The target was a Barstar family protein from a Rhodocyclaceae bacterium.

Target sequence: MISSSQTPPQDFLAGPNGLMPLPPTDYAALPLYPDEDNTHCIEIALGIAAKKAGILAAFARAFDMPRWFGHNWDALYDCLTDLDWLPAGDFVVLLSGSIANAQDRATLVSLLEEVCDAWQARGVAFHLFIDPALIEGA

Starting minibinder sequence: SILDVFRDAFSSKEEAEEFFSNVEKRLRERRKKGRLIALKALLWLRRHLIDRGFSEESIEYLSAEFISWAAEILNQ

Folding the sequences together gives this model.
Amino acid sequence: MISSSQTPPQDFLAGPNGLMPLPPTDYAALPLYPDEDNTHCIEIALGIAAKKAGILAAFARAFDMPRWFGHNWDALYDCLTDLDWLPAGDFVVLLSGSIANAQDRATLVSLLEEVCDAWQARGVAFHLFIDPALIEGA
Amino acid sequence: SILDVFRDAFSSKEEAEEFFSNVEKRLRERRKKGRLIALKALLWLRRHLIDRGFSEESIEYLSAEFISWAAEILNQ
Repeated sequence: MISSSQTPPQDFLAGPNGLMPLPPTDYAALPLYPDEDNTHCIEIALGIAAKKAGILAAFARAFDMPRWFGHNWDALYDCLTDLDWLPAGDFVVLLSGSIANAQDRATLVSLLEEVCDAWQARGVAFHLFIDPALIEGA
Repeated sequence: SILDVFRDAFSSKEEAEEFFSNVEKRLRERRKKGRLIALKALLWLRRHLIDRGFSEESIEYLSAEFISWAAEILNQ
């Protein structure tokens, strides 16, 4: 049965922020490097069965978070919606891996949805491509 | 040759030509955003293939072929 849109977008850069499921293996051949046009390309590889402390550390490292980062979910949200230590620009975030604890996975996904919404409200593009393994659960 | 790879993925050759020519045009117009355009186009393409009933294995293969094609354009 036909389900979603059958018409390709004319402008692929248009559209709201949000979590975009895309397997990392599907784009492994596409080189990722800093964008020359005020875009931050952030890669976050969680590895297999990441735990909360490892998840927080991976985000802190990837976003070059300041030393005062508190290493908890609330602090992560505050930092991801701030990012004022980085030059102004749009974000392309590529998140891969799996999470050991289903509650931590659900918490992270909900947090990232809220982050995308916060940047959307400010008119900043925050393109989050997320490993389907993080959404599909297990 | 990308059209040959995707022969069965679209309702007609013309539909496939329209999609790939549009993606190529956008990649060439906005080269500094080319990676993002390729990722967004791939996202649409995967949904399209799922809707047409392609197997997971076929979608993975076709996705890799699409990205290789896009990367070649971006490297020109």

All structures and binding effects were computed rather than measured.

Substituting binder Lys32 to Asn and Arg46 to His likely made a far looser binder than the parent sequence, the best design so far. Lys32 had lain against target Glu36 and Asp37, and Arg46 had touched target Pro23 and formed a salt bridge with Asp26. No reliable pose emerged. Removing positive charge beside these acidic residues may explain the loss.

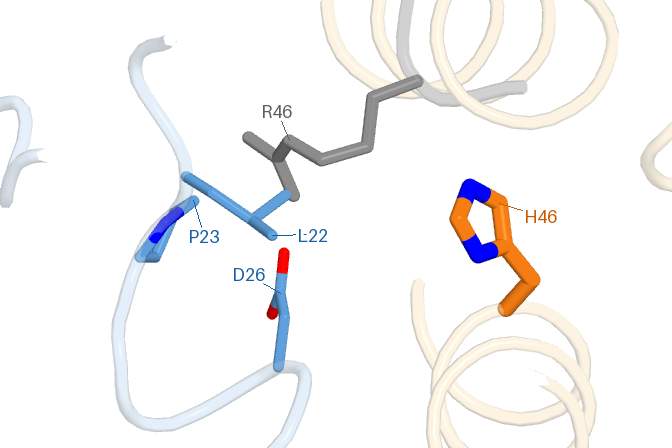
Arg46 to His, overlaid on the parent pose near target Pro23 and Asp26, with the old side chain gray, the new one orange and target residues blue. Throughout, dashed lines are the polar contacts of just the one model drawn; some don't hold up in repeat predictions, and the text doesn't count them.

Carrying Leu39 to Asn, the binder was predicted to be impaired in binding. In helix 3, Leu39 had nestled among target Leu22, Tyr27, Leu30 and Phe129, whereas Asn kept only Leu22 and Phe129. A polar amide probably suited this hydrophobic patch poorly.

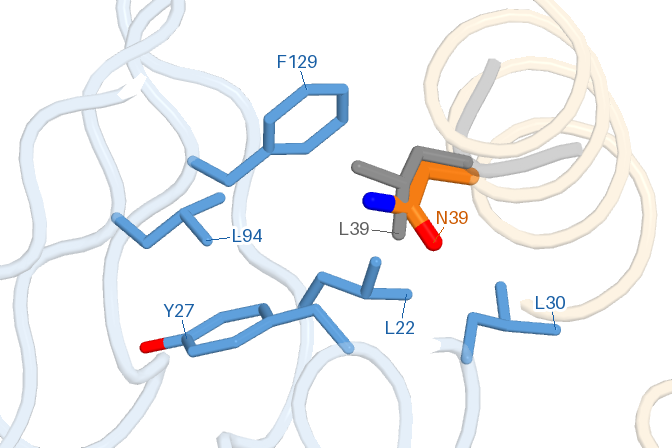
Leu39 to Asn, with target Leu22, Tyr27, Leu30 and Phe129.

The predicted result of Leu36 to Phe with Trp44 to Asp was much poorer binding. Both sites lay in helix 3, where Leu36 had contacted target Leu13, Val92, His127 and Phe129, and Trp44 had covered target Thr7, Pro8 and Pro9. The variant could not be placed reliably. Crowding by Phe or loss of the broad Trp ring could have been responsible.

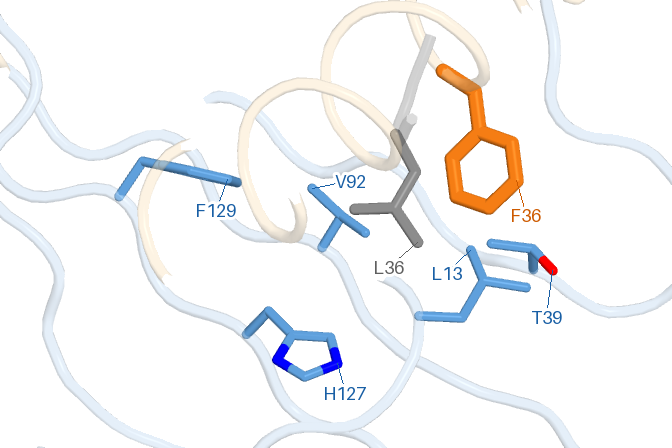
Leu36 to Phe, with target Leu13, Val92, His127 and Phe129.

With Lys40 to Tyr and Leu42 to Lys, both in helix 3, predicted affinity sank below that of the parent sequence. Tyr40 traded target Met20 for Leu13 and hydrogen-bonded to His127, while Lys42 added a salt bridge to target Asp26. These gains came with losses elsewhere, including the salt bridge between binder Lys33 and target Asp90.

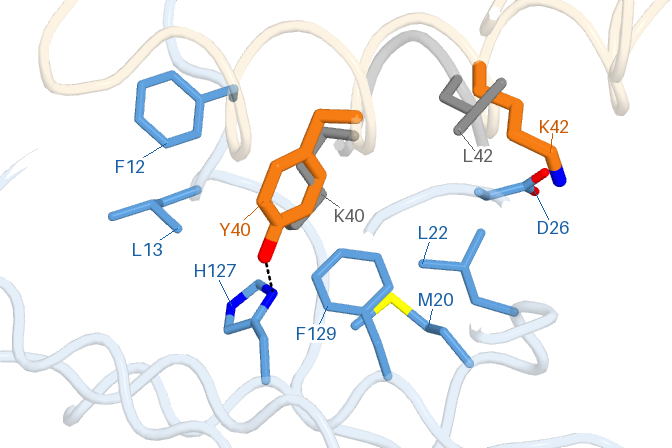
Lys40 to Tyr and Leu42 to Lys, with target Phe12, Leu13, Met20, Asp26 and His127.

Lys40 to Val with His48 to Leu likely loosened binding. Lys40 had stretched across target Phe12, Met20, His127 and Phe129, but Val reached only Phe12, suggesting that it was too short. Leu48 met target Gln6, where His had made no lasting contact, without rescuing the variant.

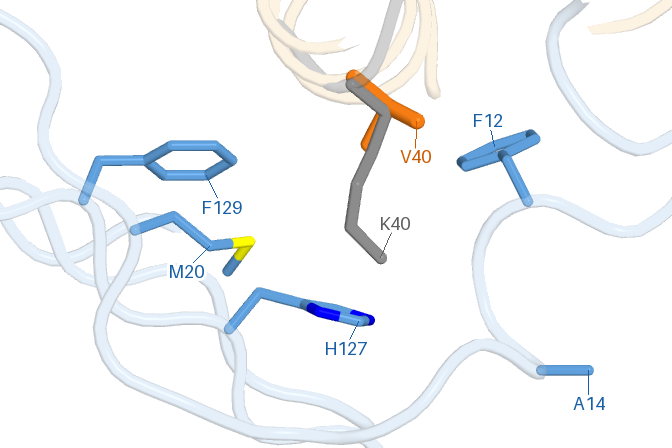
Lys40 to Val, with target Phe12, Met20, His127 and Phe129.

Carrying Lys33 to His and Arg46 to Phe, the binder was predicted to be severely impaired, and it had no dependable pose. From the loop before helix 3, Lys33 had hydrogen-bonded to target Thr39 and paired with Asp90. Neither replacement was likely to sustain a salt bridge, so the cost could have arisen here, at target Asp26, or both.

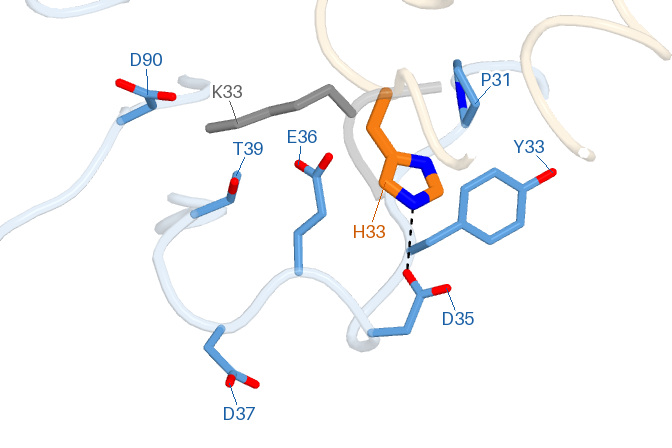
Lys33 to His, with target Asp37, Thr39 and Asp90.

For Lys32 to Leu with Asp51 to Gln, the prediction was poorer binding. Leu32 touched target Asp35 and Glu36 instead of Glu36 and Asp37, and neighbouring Lys33 lost its hydrogen bond to target Thr39. Gln51 gained one to target Gln6. A nonpolar residue beside an acidic loop was a plausible, though untested, cause.

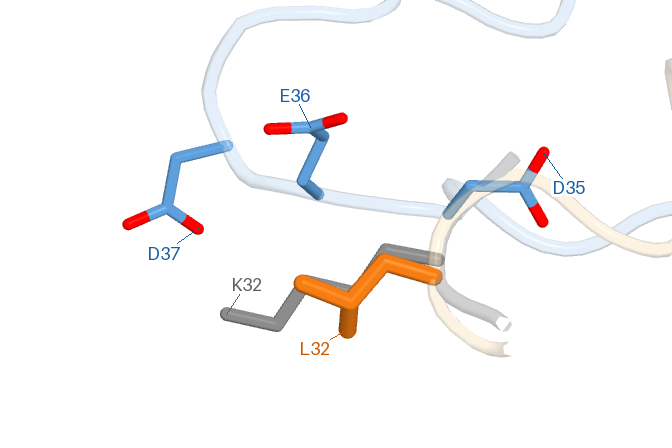
Lys32 to Leu, with target Asp35, Glu36 and Asp37.

The affinity of the variant with Asn22 to Thr and Trp44 to Gln probably fell below that of the parent sequence. In helix 2, Thr22 lost the faint contacts made by Asn. Gln44 left target Thr7, Pro8 and Pro9 for Ile2 and Phe12, the pose shifted, and binder Phe19 lost target Pro8. The Trp ring may have helped hold this proline-rich segment.

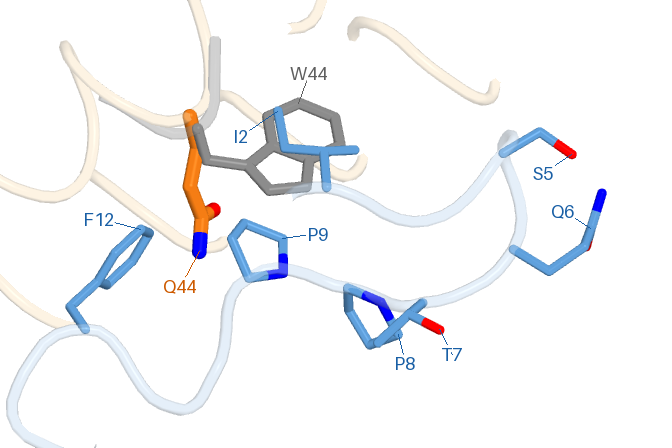
Trp44 to Gln, with target Ile2, Thr7, Pro8, Pro9 and Phe12.

Asp51 to Glu likely made the binder neither tighter nor looser, and it was not retained. In helix 3, Asp51 had only grazed target Ser4, whereas the longer Glu hydrogen-bonded to Gln6. Such a bond to a presumably mobile terminus may be worth little.

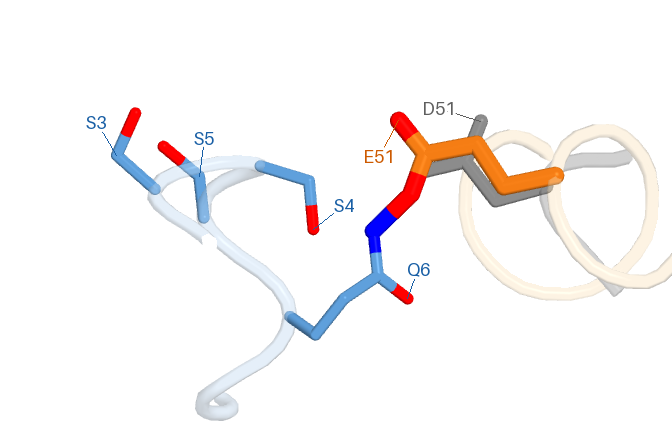
Asp51 to Glu, with target Ser4 and Gln6.

Carrying Leu36 to Gln, the binder was impaired in predicted binding. Gln kept target Leu13 and Val92 but lost His127 and Phe129. This largely hydrophobic site apparently fitted the branched, nonpolar Leu better.

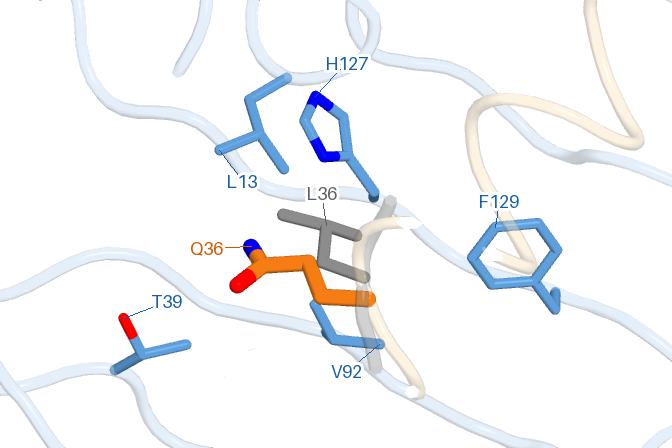
Leu36 to Gln, with target Leu13, Val92, His127 and Phe129.

The computed result of Ala41 to Ile with Leu74 to Ala was poorer binding. Ile41 still touched target Phe12, and Ala74 in helix 4 met target Pro31, where Leu had brushed Leu30. The pose moved, separating binder Val23 from target Phe12 and breaking the hydrogen bond from binder Lys33 to target Thr39. The extra bulk of Ile may have contributed.

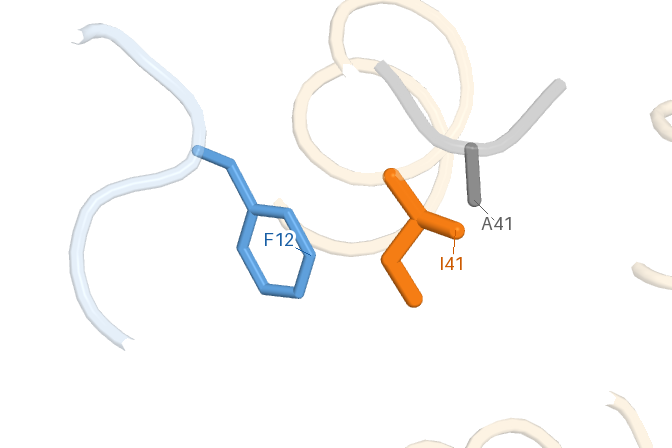
Ala41 to Ile, with target Phe12.

The affinity of the Glu65 to Arg variant probably stayed level, and the parent sequence was kept. Neither side chain at this helix 4 position made lasting contact with the target, which would explain why reversing the charge mattered little.

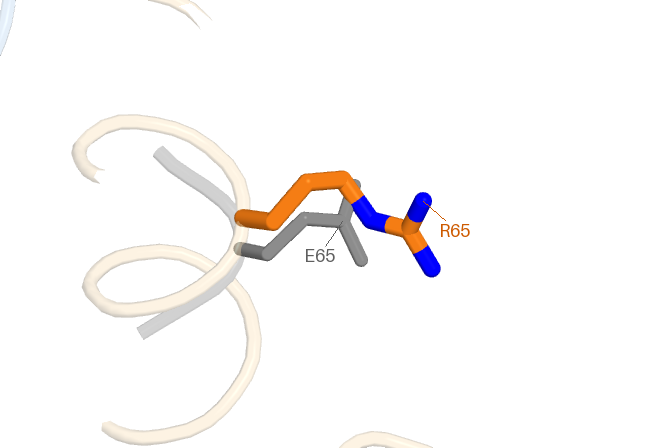
Glu65 to Arg, with no target residue near enough to be drawn.

Arg26 to Gln likely made a tighter binder, and this variant became the parent sequence. In helix 2, Arg26 had hydrogen-bonded to the backbone of target Gln10. Gln kept that bond and added one to the Phe12 backbone, perhaps because its amide can both donate and accept. Binder Trp44 and Asp51 also gained hydrogen bonds to target Ser5.

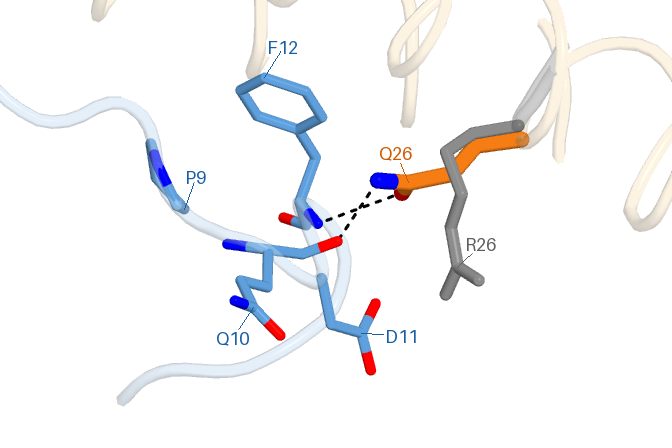
Arg26 to Gln, with target Gln10 and Phe12.

Carrying Lys40 to Phe and Glu60 to Ala, the binder was predicted to bind less well than the new parent sequence. Phe40 added target Leu13 and His127 to its contacts, but binder Leu43 lost target Pro21 and binder Trp44 no longer rested on Ser5. Position 60, in helix 4, remained at the fringe near target Asp26.

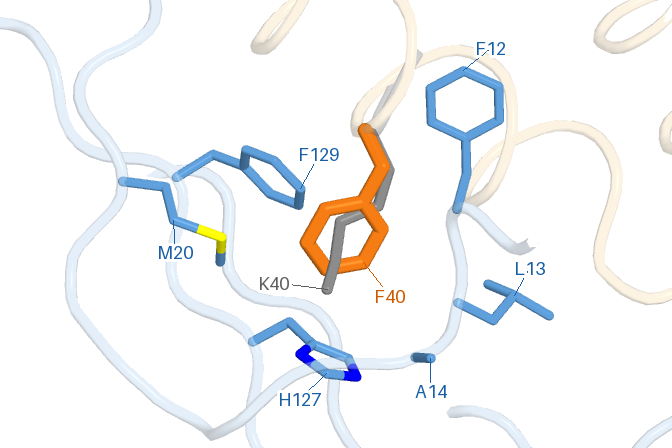
Lys40 to Phe, with target Phe12, Leu13, Met20, His127 and Phe129.

Glu60 to Ala alone left predicted binding unaffected and was not carried forward. Glu had only skimmed target Thr25 and Asp26, and Ala stayed in marginal contact with Asp26. This pointed to Phe40 as the liability in the preceding variant.

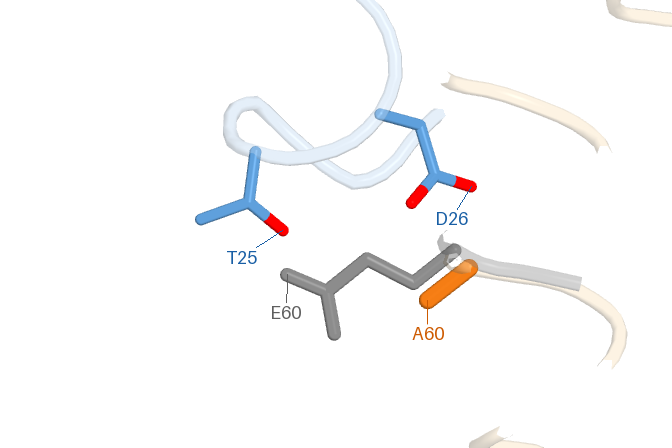
Glu60 to Ala, with target Thr25 and Asp26.

With Lys25 to Asn and Lys40 to Phe, affinity probably dropped below that of the parent sequence. Position 25, in helix 2, made no persistent target contact in either form. Phe40 again touched more of the target than Lys had, while binder Leu43 again lost target Pro21. The rigid, uncharged ring may have disturbed the surrounding fit.

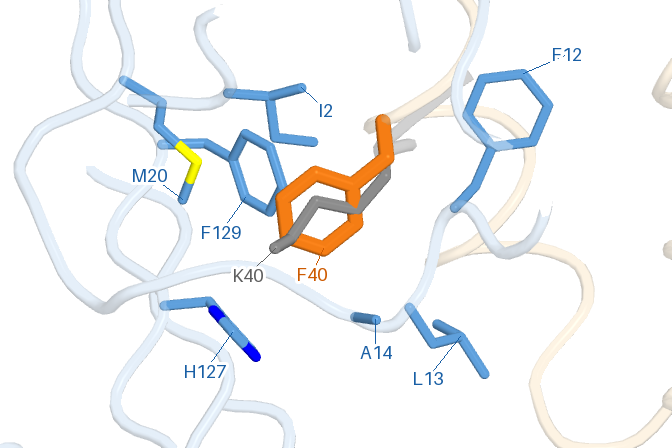
Lys40 to Phe, with target Ile2, Phe12, Leu13, Met20, His127 and Phe129.

Lys40 to Arg with Leu43 to Val likely tightened binding, and both substitutions were retained. Arg40 kept the contacts of Lys, added target Leu13, and hydrogen-bonded to His127 and the backbones of Phe12 and Ala14. Val43 stayed on target Met20 and exchanged Pro21 for Leu22 and Phe129. The gain came although binder Lys33 lost its salt bridge to target Asp90. Arg plausibly combined a nonpolar stem with a well-placed polar tip, but its contribution was not separated from that of Val43.

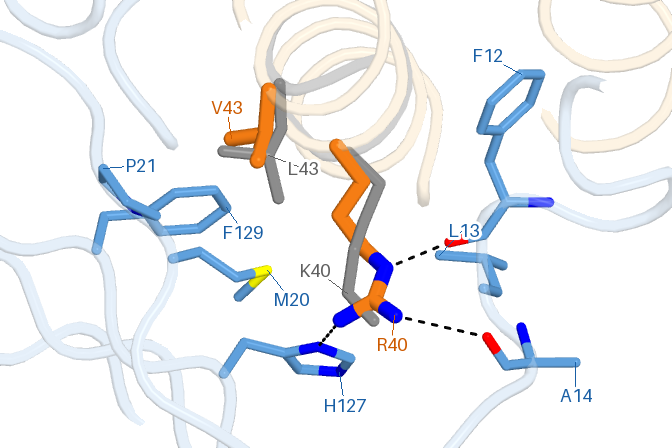
Lys40 to Arg and Leu43 to Val, with target Phe12, Ala14, Met20, His127 and Phe129.

This variant, combining Arg26 to Gln, Lys40 to Arg and Leu43 to Val, was the best overall. It had a confidently modelled interface and was predicted to bind far better than the starting design.

Final sequence: SILDVFRDAFSSKEEAEEFFSNVEKQLRERRKKGRLIALRALVWLRRHLIDRGFSEESIEYLSAEFISWAAEILNQ

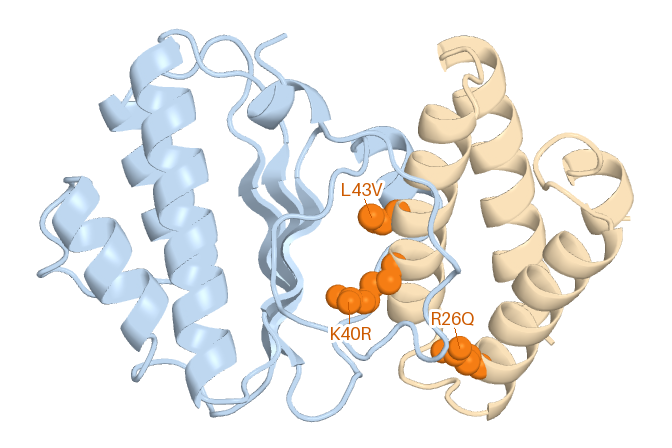
The final complex, with the target pale blue, the binder pale orange and side chains that differ from the start as orange spheres.

The predictions favored an interface built on binder helix 3, with nonpolar Leu36 and Leu39 and the smaller Val43 covering the target surface around Leu13, Met20, Leu22 and Phe129. They also favored hydrogen bonds to the target backbone between Gln10 and Ala14, supplied by an amide at binder position 26 and a long, flexible, basic side chain at position 40. On the less direct evidence of paired substitutions, they supported keeping binder Trp44 over the target prolines, a small Ala41 against target Phe12, and basic Lys32, Lys33 and Arg46 near acidic parts of the target. They argued against polar amides at binder positions 36 and 39 and against aromatic or short residues at position 40, while the single substitutions at peripheral positions 51, 60 and 65 offered no predicted benefit.